# Mutating a minibinder against flagellar protein FliT

The target is flagellar protein FliT from Agarivorans.

Target sequence: MNIDRLIEHLSLSSEQISQFTELEQQYSQLMDNMFGFEGDRKQMWKAMRDLVKEKDLEIIKLLDKSQLETYLTLKQIQKQQRRQS

Starting binder sequence: SLARRVLEAVEEGEDDPDEFDRQVERLRLSVEEAERAAEYFLREHGADGRAFEALKGMARRARTRGERRMVVSFFMLFIFWILLSSIQ

Predicted structure:
Amino acid sequence: MNIDRLIEHLSLSSEQISQFTELEQQYSQLMDNMFGFEGDRKQMWKAMRDLVKEKDLEIIKLLDKSQLETYLTLKQIQKQQRRQS
Amino acid sequence: SLARRVLEAVEEGEDDPDEFDRQVERLRLSVEEAERAAEYFLREHGADGRAFEALKGMARRARTRGERRMVVSFFMLFIFWILLSSIQ
């Protein structure tokens, strides 16, 4: 996750920046641990998707109502823009 | 461009692991192409490079066609992770 982009779009406080930095480090470590195990590729796909969902829920907990609305809107716009390319 | 082809493939397979597999096979990337794409997305999104270094090690050790196809799949999964965890 590029925290600079979150700061740009959501106007994060200094405390939120610290919390998001710690969250990013936590989930990056979990991802790195996955590549240390030999496993079925579909299981890895599902594990990665589950980790992204878990990370997203943690991000949502750290945002206020206005920031959350912006976050969800940006995700929807980004998803539509990718598919319309 | 290579990056655009990879992005489209990952997006098409983002909700279904069988479709993800079909997209990986459809791209027919070499190990070298998959590595270049992974490096591009790593740098573009500012992600941690530790997993990428491990994947490069696997790429250097891969000898058979099956091993090389496995490595390509892991690079594609790494890109999947980067794109899913990014707001961009």

All structures and binding effects described here are computed rather than measured.

## Trial 1: R50N

Binder R50, in helix 4, only grazes target Q29 and D32. With R50N, computed binding stays about the same. The shorter asparagine still brushes D32, which suggests that the arginine's charge contributes little in this setting. The starting design remains the best design so far.

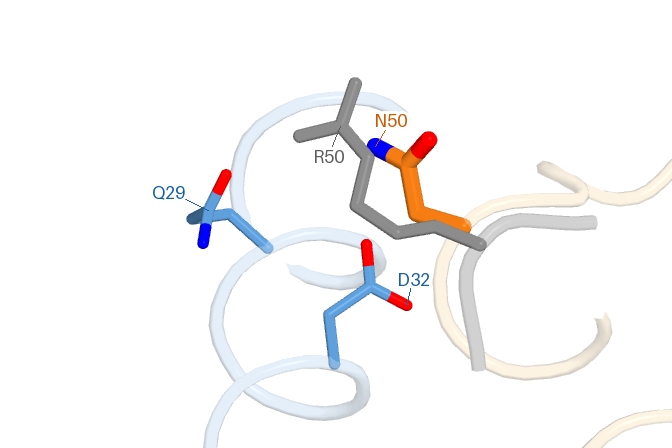
R50N near target Q29 and D32, with the old side chain gray, the new one orange and target residues blue. In every panel, a dashed line is a polar contact in that particular model; only those that persist from model to model count as bonds in the text.

## Trial 2: D15Y and D18W

Binder loop residue D15 forms a salt bridge with target R49, as D18 in helix 2 does with target K42. Making both aromatic is expected to leave affinity unchanged, and neither mutation is kept. Y15 rests against R49 and W18 against K42, so ring contacts with these long side chains may offset the lost charge pairs.

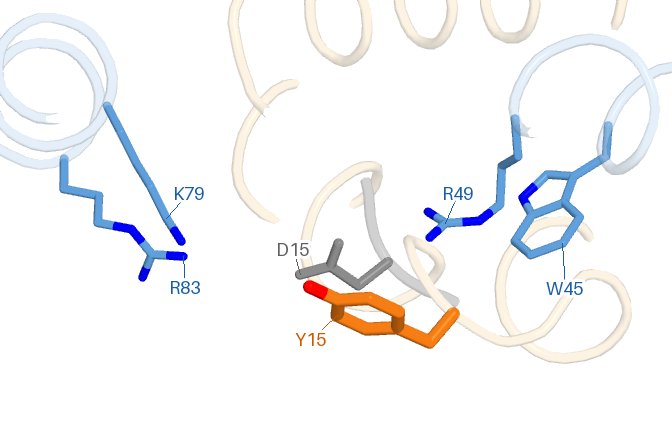
D15Y with target W45, R49, K79 and R83.

## Trial 3: P17R and Q88M

Binder P17, in helix 2, lies against target K42 and W45, while terminal Q88 skims target Q78 and R82. The predicted effect of the pair is neutral, so it is dropped. R17 keeps the proline's partners and M88 just reaches target N2, apparently adding little.

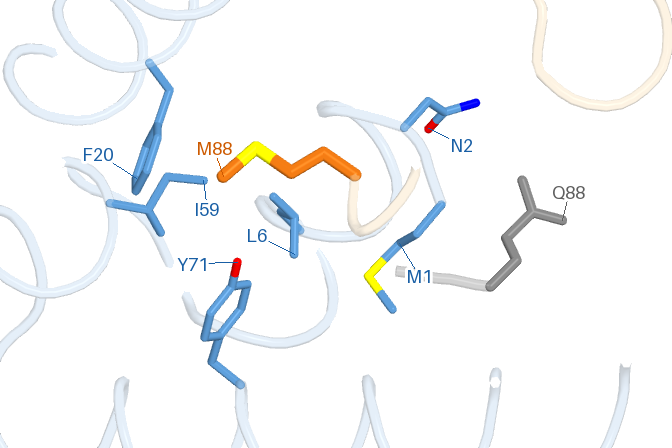
Q88M with target residues including M1, N2 and L6, the old binder overlaid on the new pose.

## Trial 4: F52L and F78Y

Binder F52, in helix 4, has no lasting contact with the target, whereas F78 in helix 5 meets target F35. Computed binding holds level when both are mutated, and the starting design stays. L52 also lacks a partner, and Y78 still meets F35, probably because tyrosine preserves the aromatic ring.

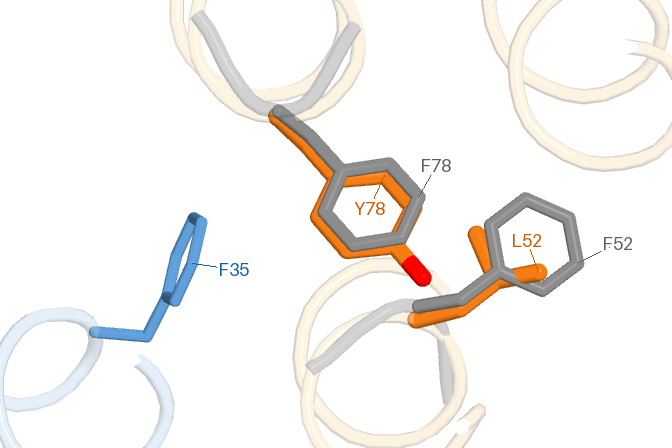
F78Y and F52L with target F35.

## Trial 5: I87S

In the binder's tail, I87 nestles against target Y71 and L74. The serine variant is expected to bind about equally well and is not kept. S87 only brushes target K75, Q78 and R82, while binder L7 gains contact with R82. The isoleucine's hydrophobic contacts seem dispensable here.

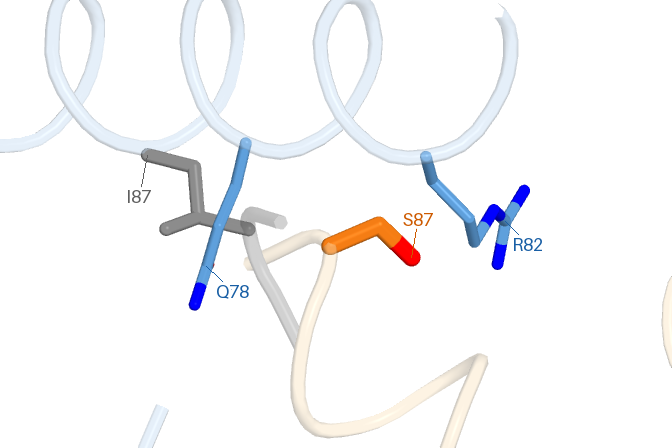
I87S with target Q78 and R82, the old binder overlaid on the new pose.

## Trial 6: D16I and R50K

Binder loop residue D16 lightly contacts target W45, and R50 grazes target Q29 and D32. Together, D16I and R50K are expected to reduce affinity, and both are rejected. The variant cannot be placed reliably on the target, so contacts do not explain the loss, and neither mutation can be singled out.

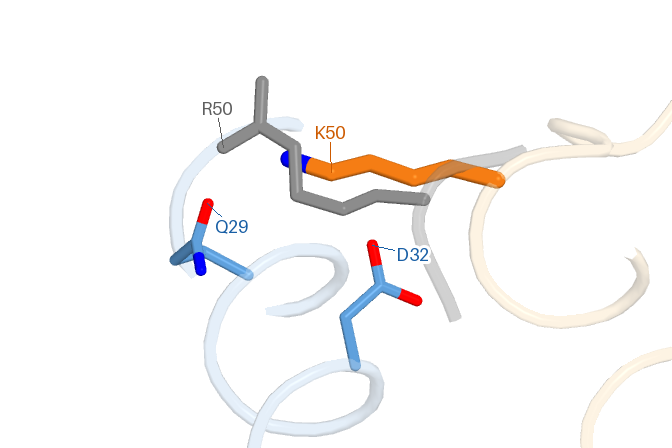
R50K with target Q29 and D32.

## Trial 7: E14Y and I87H

Binder loop residue E14 hydrogen-bonds through its backbone to target R49, and I87 sits against target Y71 and L74. Mutating both leaves computed binding much as it was, so the starting design stands. Y14 retains the backbone bond, which needs no particular side chain, and meets target R82. H87 contacts target Q78 and R82, but binder E11 loses its salt bridge to R82, so gains and losses may cancel.

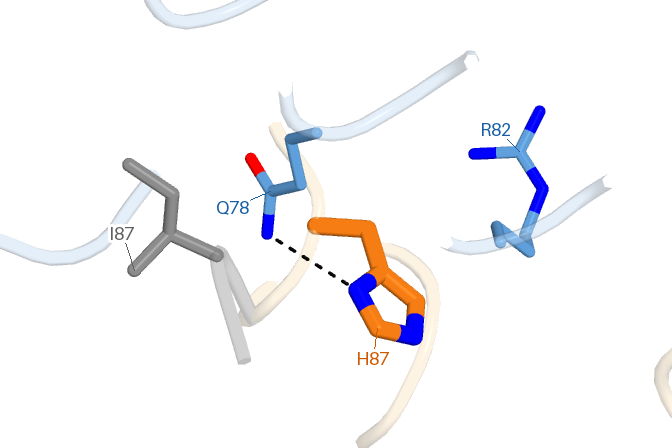
I87H with target Q78 and R82, the old binder overlaid on the new pose.

## Trial 8: W81M

Binder W81, in helix 5, lies among target Y27, M31, L51 and V52. With methionine in its place, computed binding goes down, and the tryptophan stays. M81 reaches only M31, and neighboring contacts slip too: binder F74 loses target F35, and binder F80 loses target M48. Methionine is hydrophobic, but probably too slender to cover this patch as the broad indole ring does.

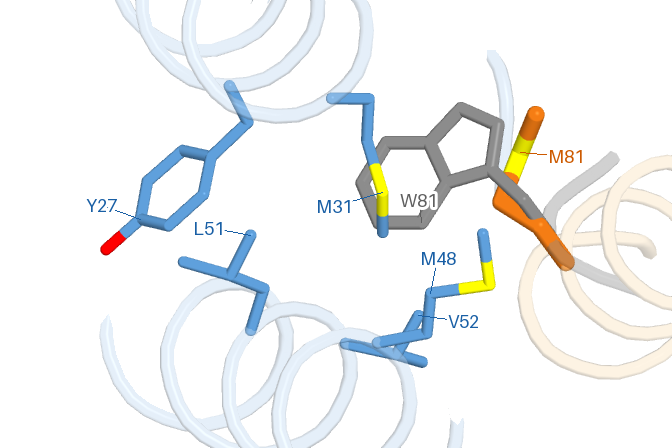
W81M with target Y27, M31, M48, L51 and V52.

## Trial 9: D48F and S86M

Both binder positions lie in loops, with D48 skimming target S28 and S86 skimming target M1 and Q78. No clear change in affinity is predicted, and the pair is set aside. F48 finds no stable partner. M86 settles against Q78, a gain perhaps offset by losses elsewhere, including the salt bridge from binder D21 to target R41.

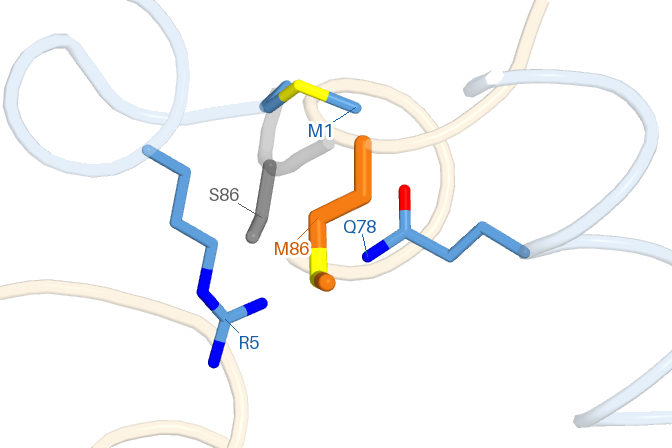
S86M with target M1, R5 and Q78.

## Trial 10: S86A

Binder S86, in faint contact with target M1 and Q78, now becomes alanine. The predicted effect is neutral, and serine is retained. A86 has the same light contacts, suggesting that the hydroxyl does little at this stage.

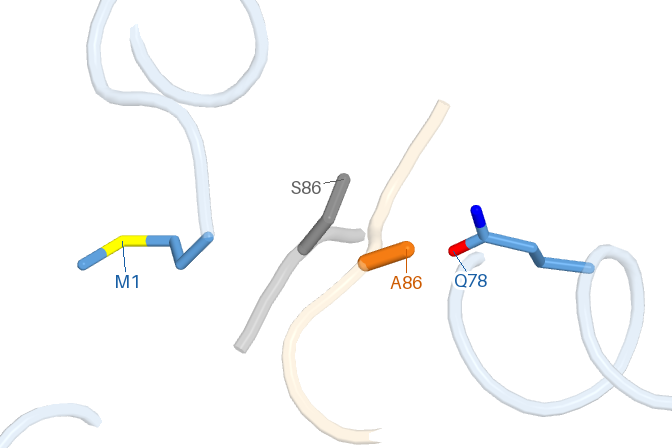
S86A with target M1 and Q78.

## Trial 11: Q88N

This mutation shortens the binder's terminal glutamine, which brushes target Q78 and R82. Computed binding hardly moves, so Q88 stays. N88 makes a backbone hydrogen bond to Q78, but such a bond may be worth little at a flexible chain end.

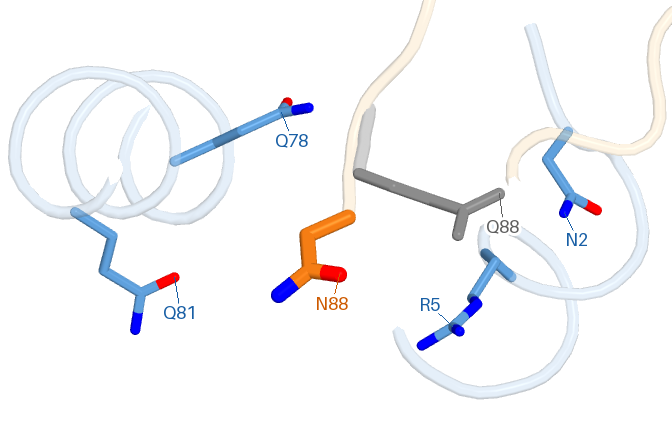
Q88N with target N2, R5, Q78 and Q81.

## Trial 12: D48M

Binder D48, on the fringe of the interface near target S28, trades its charge for a hydrophobic chain. Affinity is expected to stay similar, and the mutation is dropped. The methionine likewise only grazes S28, apparently finding no nonpolar surface to cover.

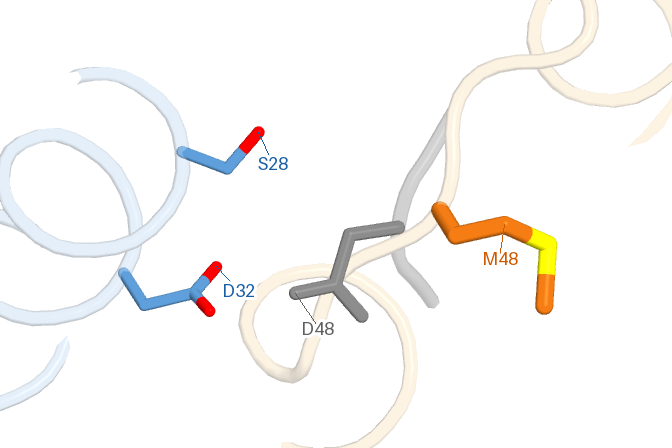
D48M with target S28 and D32.

## Trial 13: D48G and F78Y

Binder D48, beside target S28, loses its side chain, while F78, against target F35, gains a hydroxyl. The variant is expected to be neither a stronger nor a weaker binder, leaving the starting design in place. G48 has no regular partner, and Y78 contacts target M31 as well as F35. As in trial 4, either ring seems to serve at position 78.

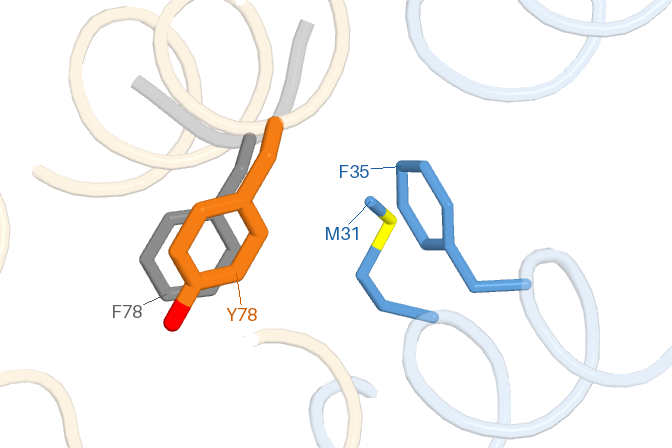
F78Y with target M31 and F35.

## Trial 14: S73F and F74M

In binder helix 5, S73 touches and hydrogen-bonds to target R41, and F74 lies against target F35 and M44. With both mutations, computed binding goes up sharply, making this the best design so far.

F73 gives up the hydrogen bond but rests against R41, which binder M70 now also contacts. M74 keeps the contacts with F35 and M44. A ring may cover the arginine better than serine can, and flexible methionine may fit its hydrophobic neighbors more easily. Neither mutation is tested alone, so the credit belongs to the pair.

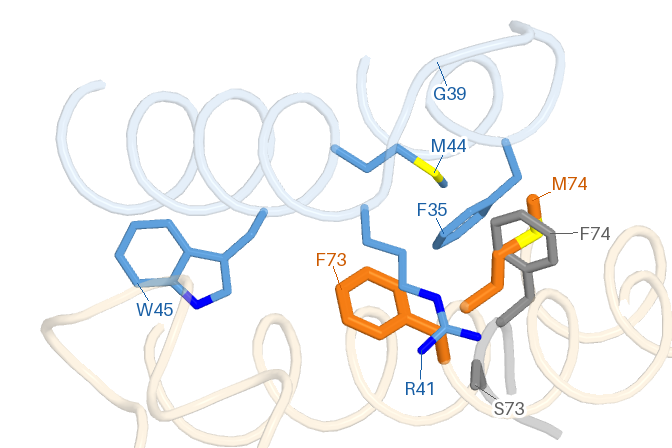
S73F and F74M with target F35, G39, R41, M44 and W45.

## Trial 15: E8R and A54R

Neither binder E8, in helix 1, nor A54, in helix 4, makes consistent contact with the target. Arginines at both positions are expected to enhance affinity, and they join S73F and F74M in the best design so far.

R8 still has no partner, but R54 forms a salt bridge with target D32 and lies along target F35. Nearby, binder R50 gains a hydrogen bond to target Q29. Arginine suits an acid next to an aromatic ring, offering a charged tip and a long nonpolar stem. This makes A54R the likelier contributor, though the trial does not isolate it.

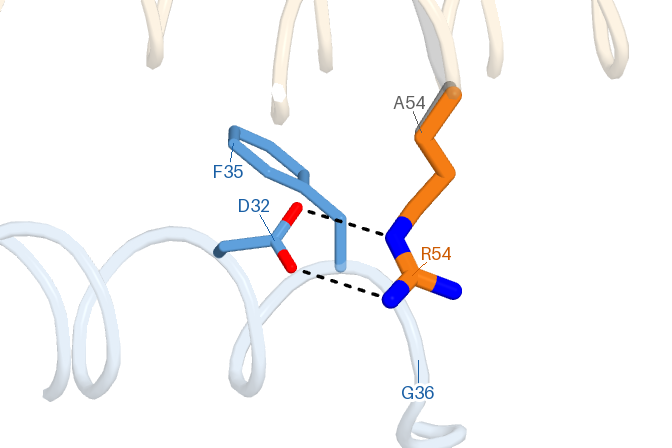
A54R with target D32, F35 and G36.

## Trial 16: D21A

Binder D21, in helix 2, forms a salt bridge with target R41. Trimming it to alanine has no clear predicted effect and is not carried forward. A21 loses touch with the target, so the bridge seems to bring little net benefit, perhaps because water solvates these charges nearly as well.

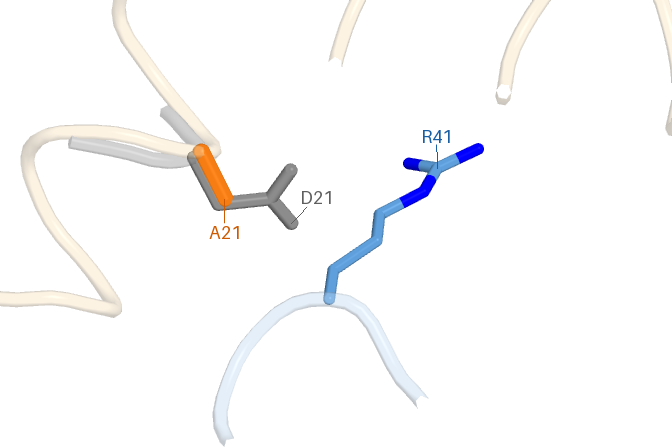
D21A with target R41.

## Trial 17: I87P

In the best design so far, binder I87 contacts target L6, Y71 and K75. Computed binding is about the same with proline, so isoleucine stays. P87 keeps those partners, and its restricted backbone is probably tolerated because it lies beyond the end of helix 5.

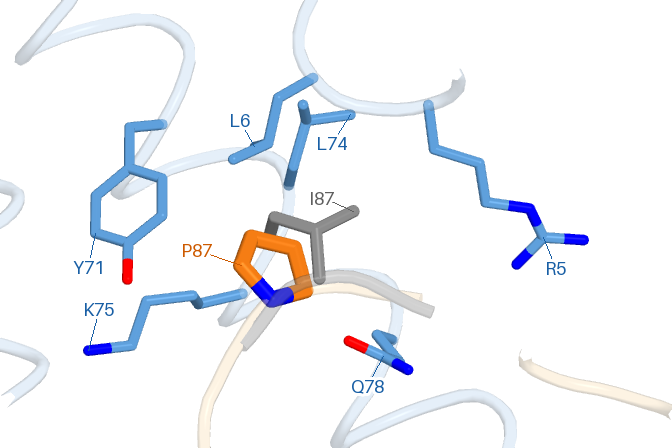
I87P with target residues including L6, Y71 and K75.

## Trial 18: D48T and L83S

Binder D48 brushes target S28, and L83, in helix 5, just reaches target R82. The predicted effect of mutating both is negative, and the pair is rejected. T48 and S83 keep those faint contacts, but binder R54 trades its salt bridge with target D32 for a hydrogen bond to that residue's backbone, which may account for the decline. Earlier tolerance at position 48 points toward L83S, although either mutation could be responsible.

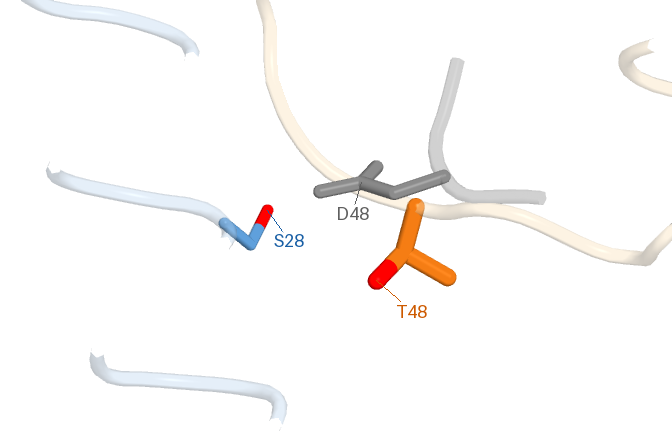
D48T with target S28.

## Trial 19: S85T

Binder S85, in helix 5, makes only glancing contact with target M1, V52 and K55. The threonine variant is expected to be a stronger binder and becomes the best design so far. T85 fits against V52 and K55, probably because its extra methyl group reaches the valine and the lysine's nonpolar stem. Elsewhere, binder L84 gains contact with target R49, and binder E11 forms a salt bridge with target R83.

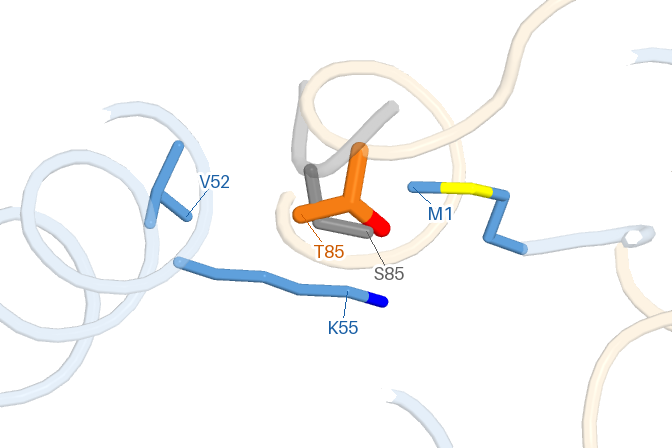
S85T with target M1, V52 and K55.

## The final design

The best design overall carries E8R, A54R, S73F, F74M and S85T, and is expected to be a much stronger binder than the starting design.

Final binder sequence: SLARRVLRAVEEGEDDPDEFDRQVERLRLSVEEAERAAEYFLREHGADGRAFERLKGMARRARTRGERRMVVFMFMLFIFWILLTSIQ

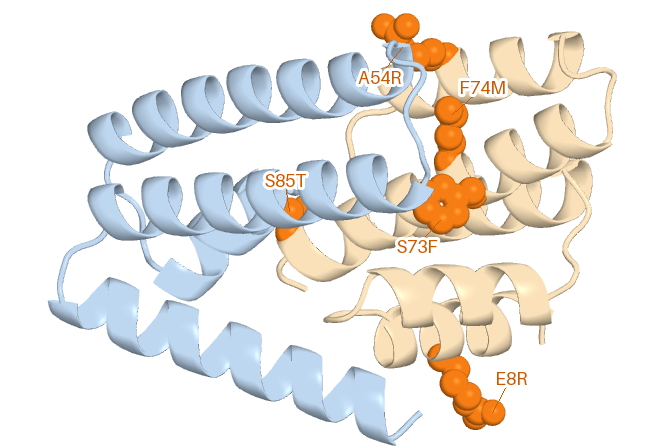
The final complex, with the target pale blue, the binder pale orange and side chains that differ from the start as orange spheres.

## What this target wants from a binder

The predictions favor a hydrophobic face on binder helix 5, where M74, L77, F78, F80, W81 and L84 cover the target surface around M31, F35, M44, W45, M48 and V52. They favor a large aromatic at binder position 81, phenylalanine at 73 together with methionine at 74, and threonine over serine at 85. Arginine at 54, tested only alongside E8R, complements target D32 and F35.

Acidic binder residues at 15, 18 and 21 face target R49, K42 and R41, but appear replaceable. The binder's tail, positions 86 to 88, also accepts varied side chains without predicted gain. The changes to avoid, according to the predictions, are shrinking W81 to methionine, combining D16I with R50K, and combining D48T with L83S.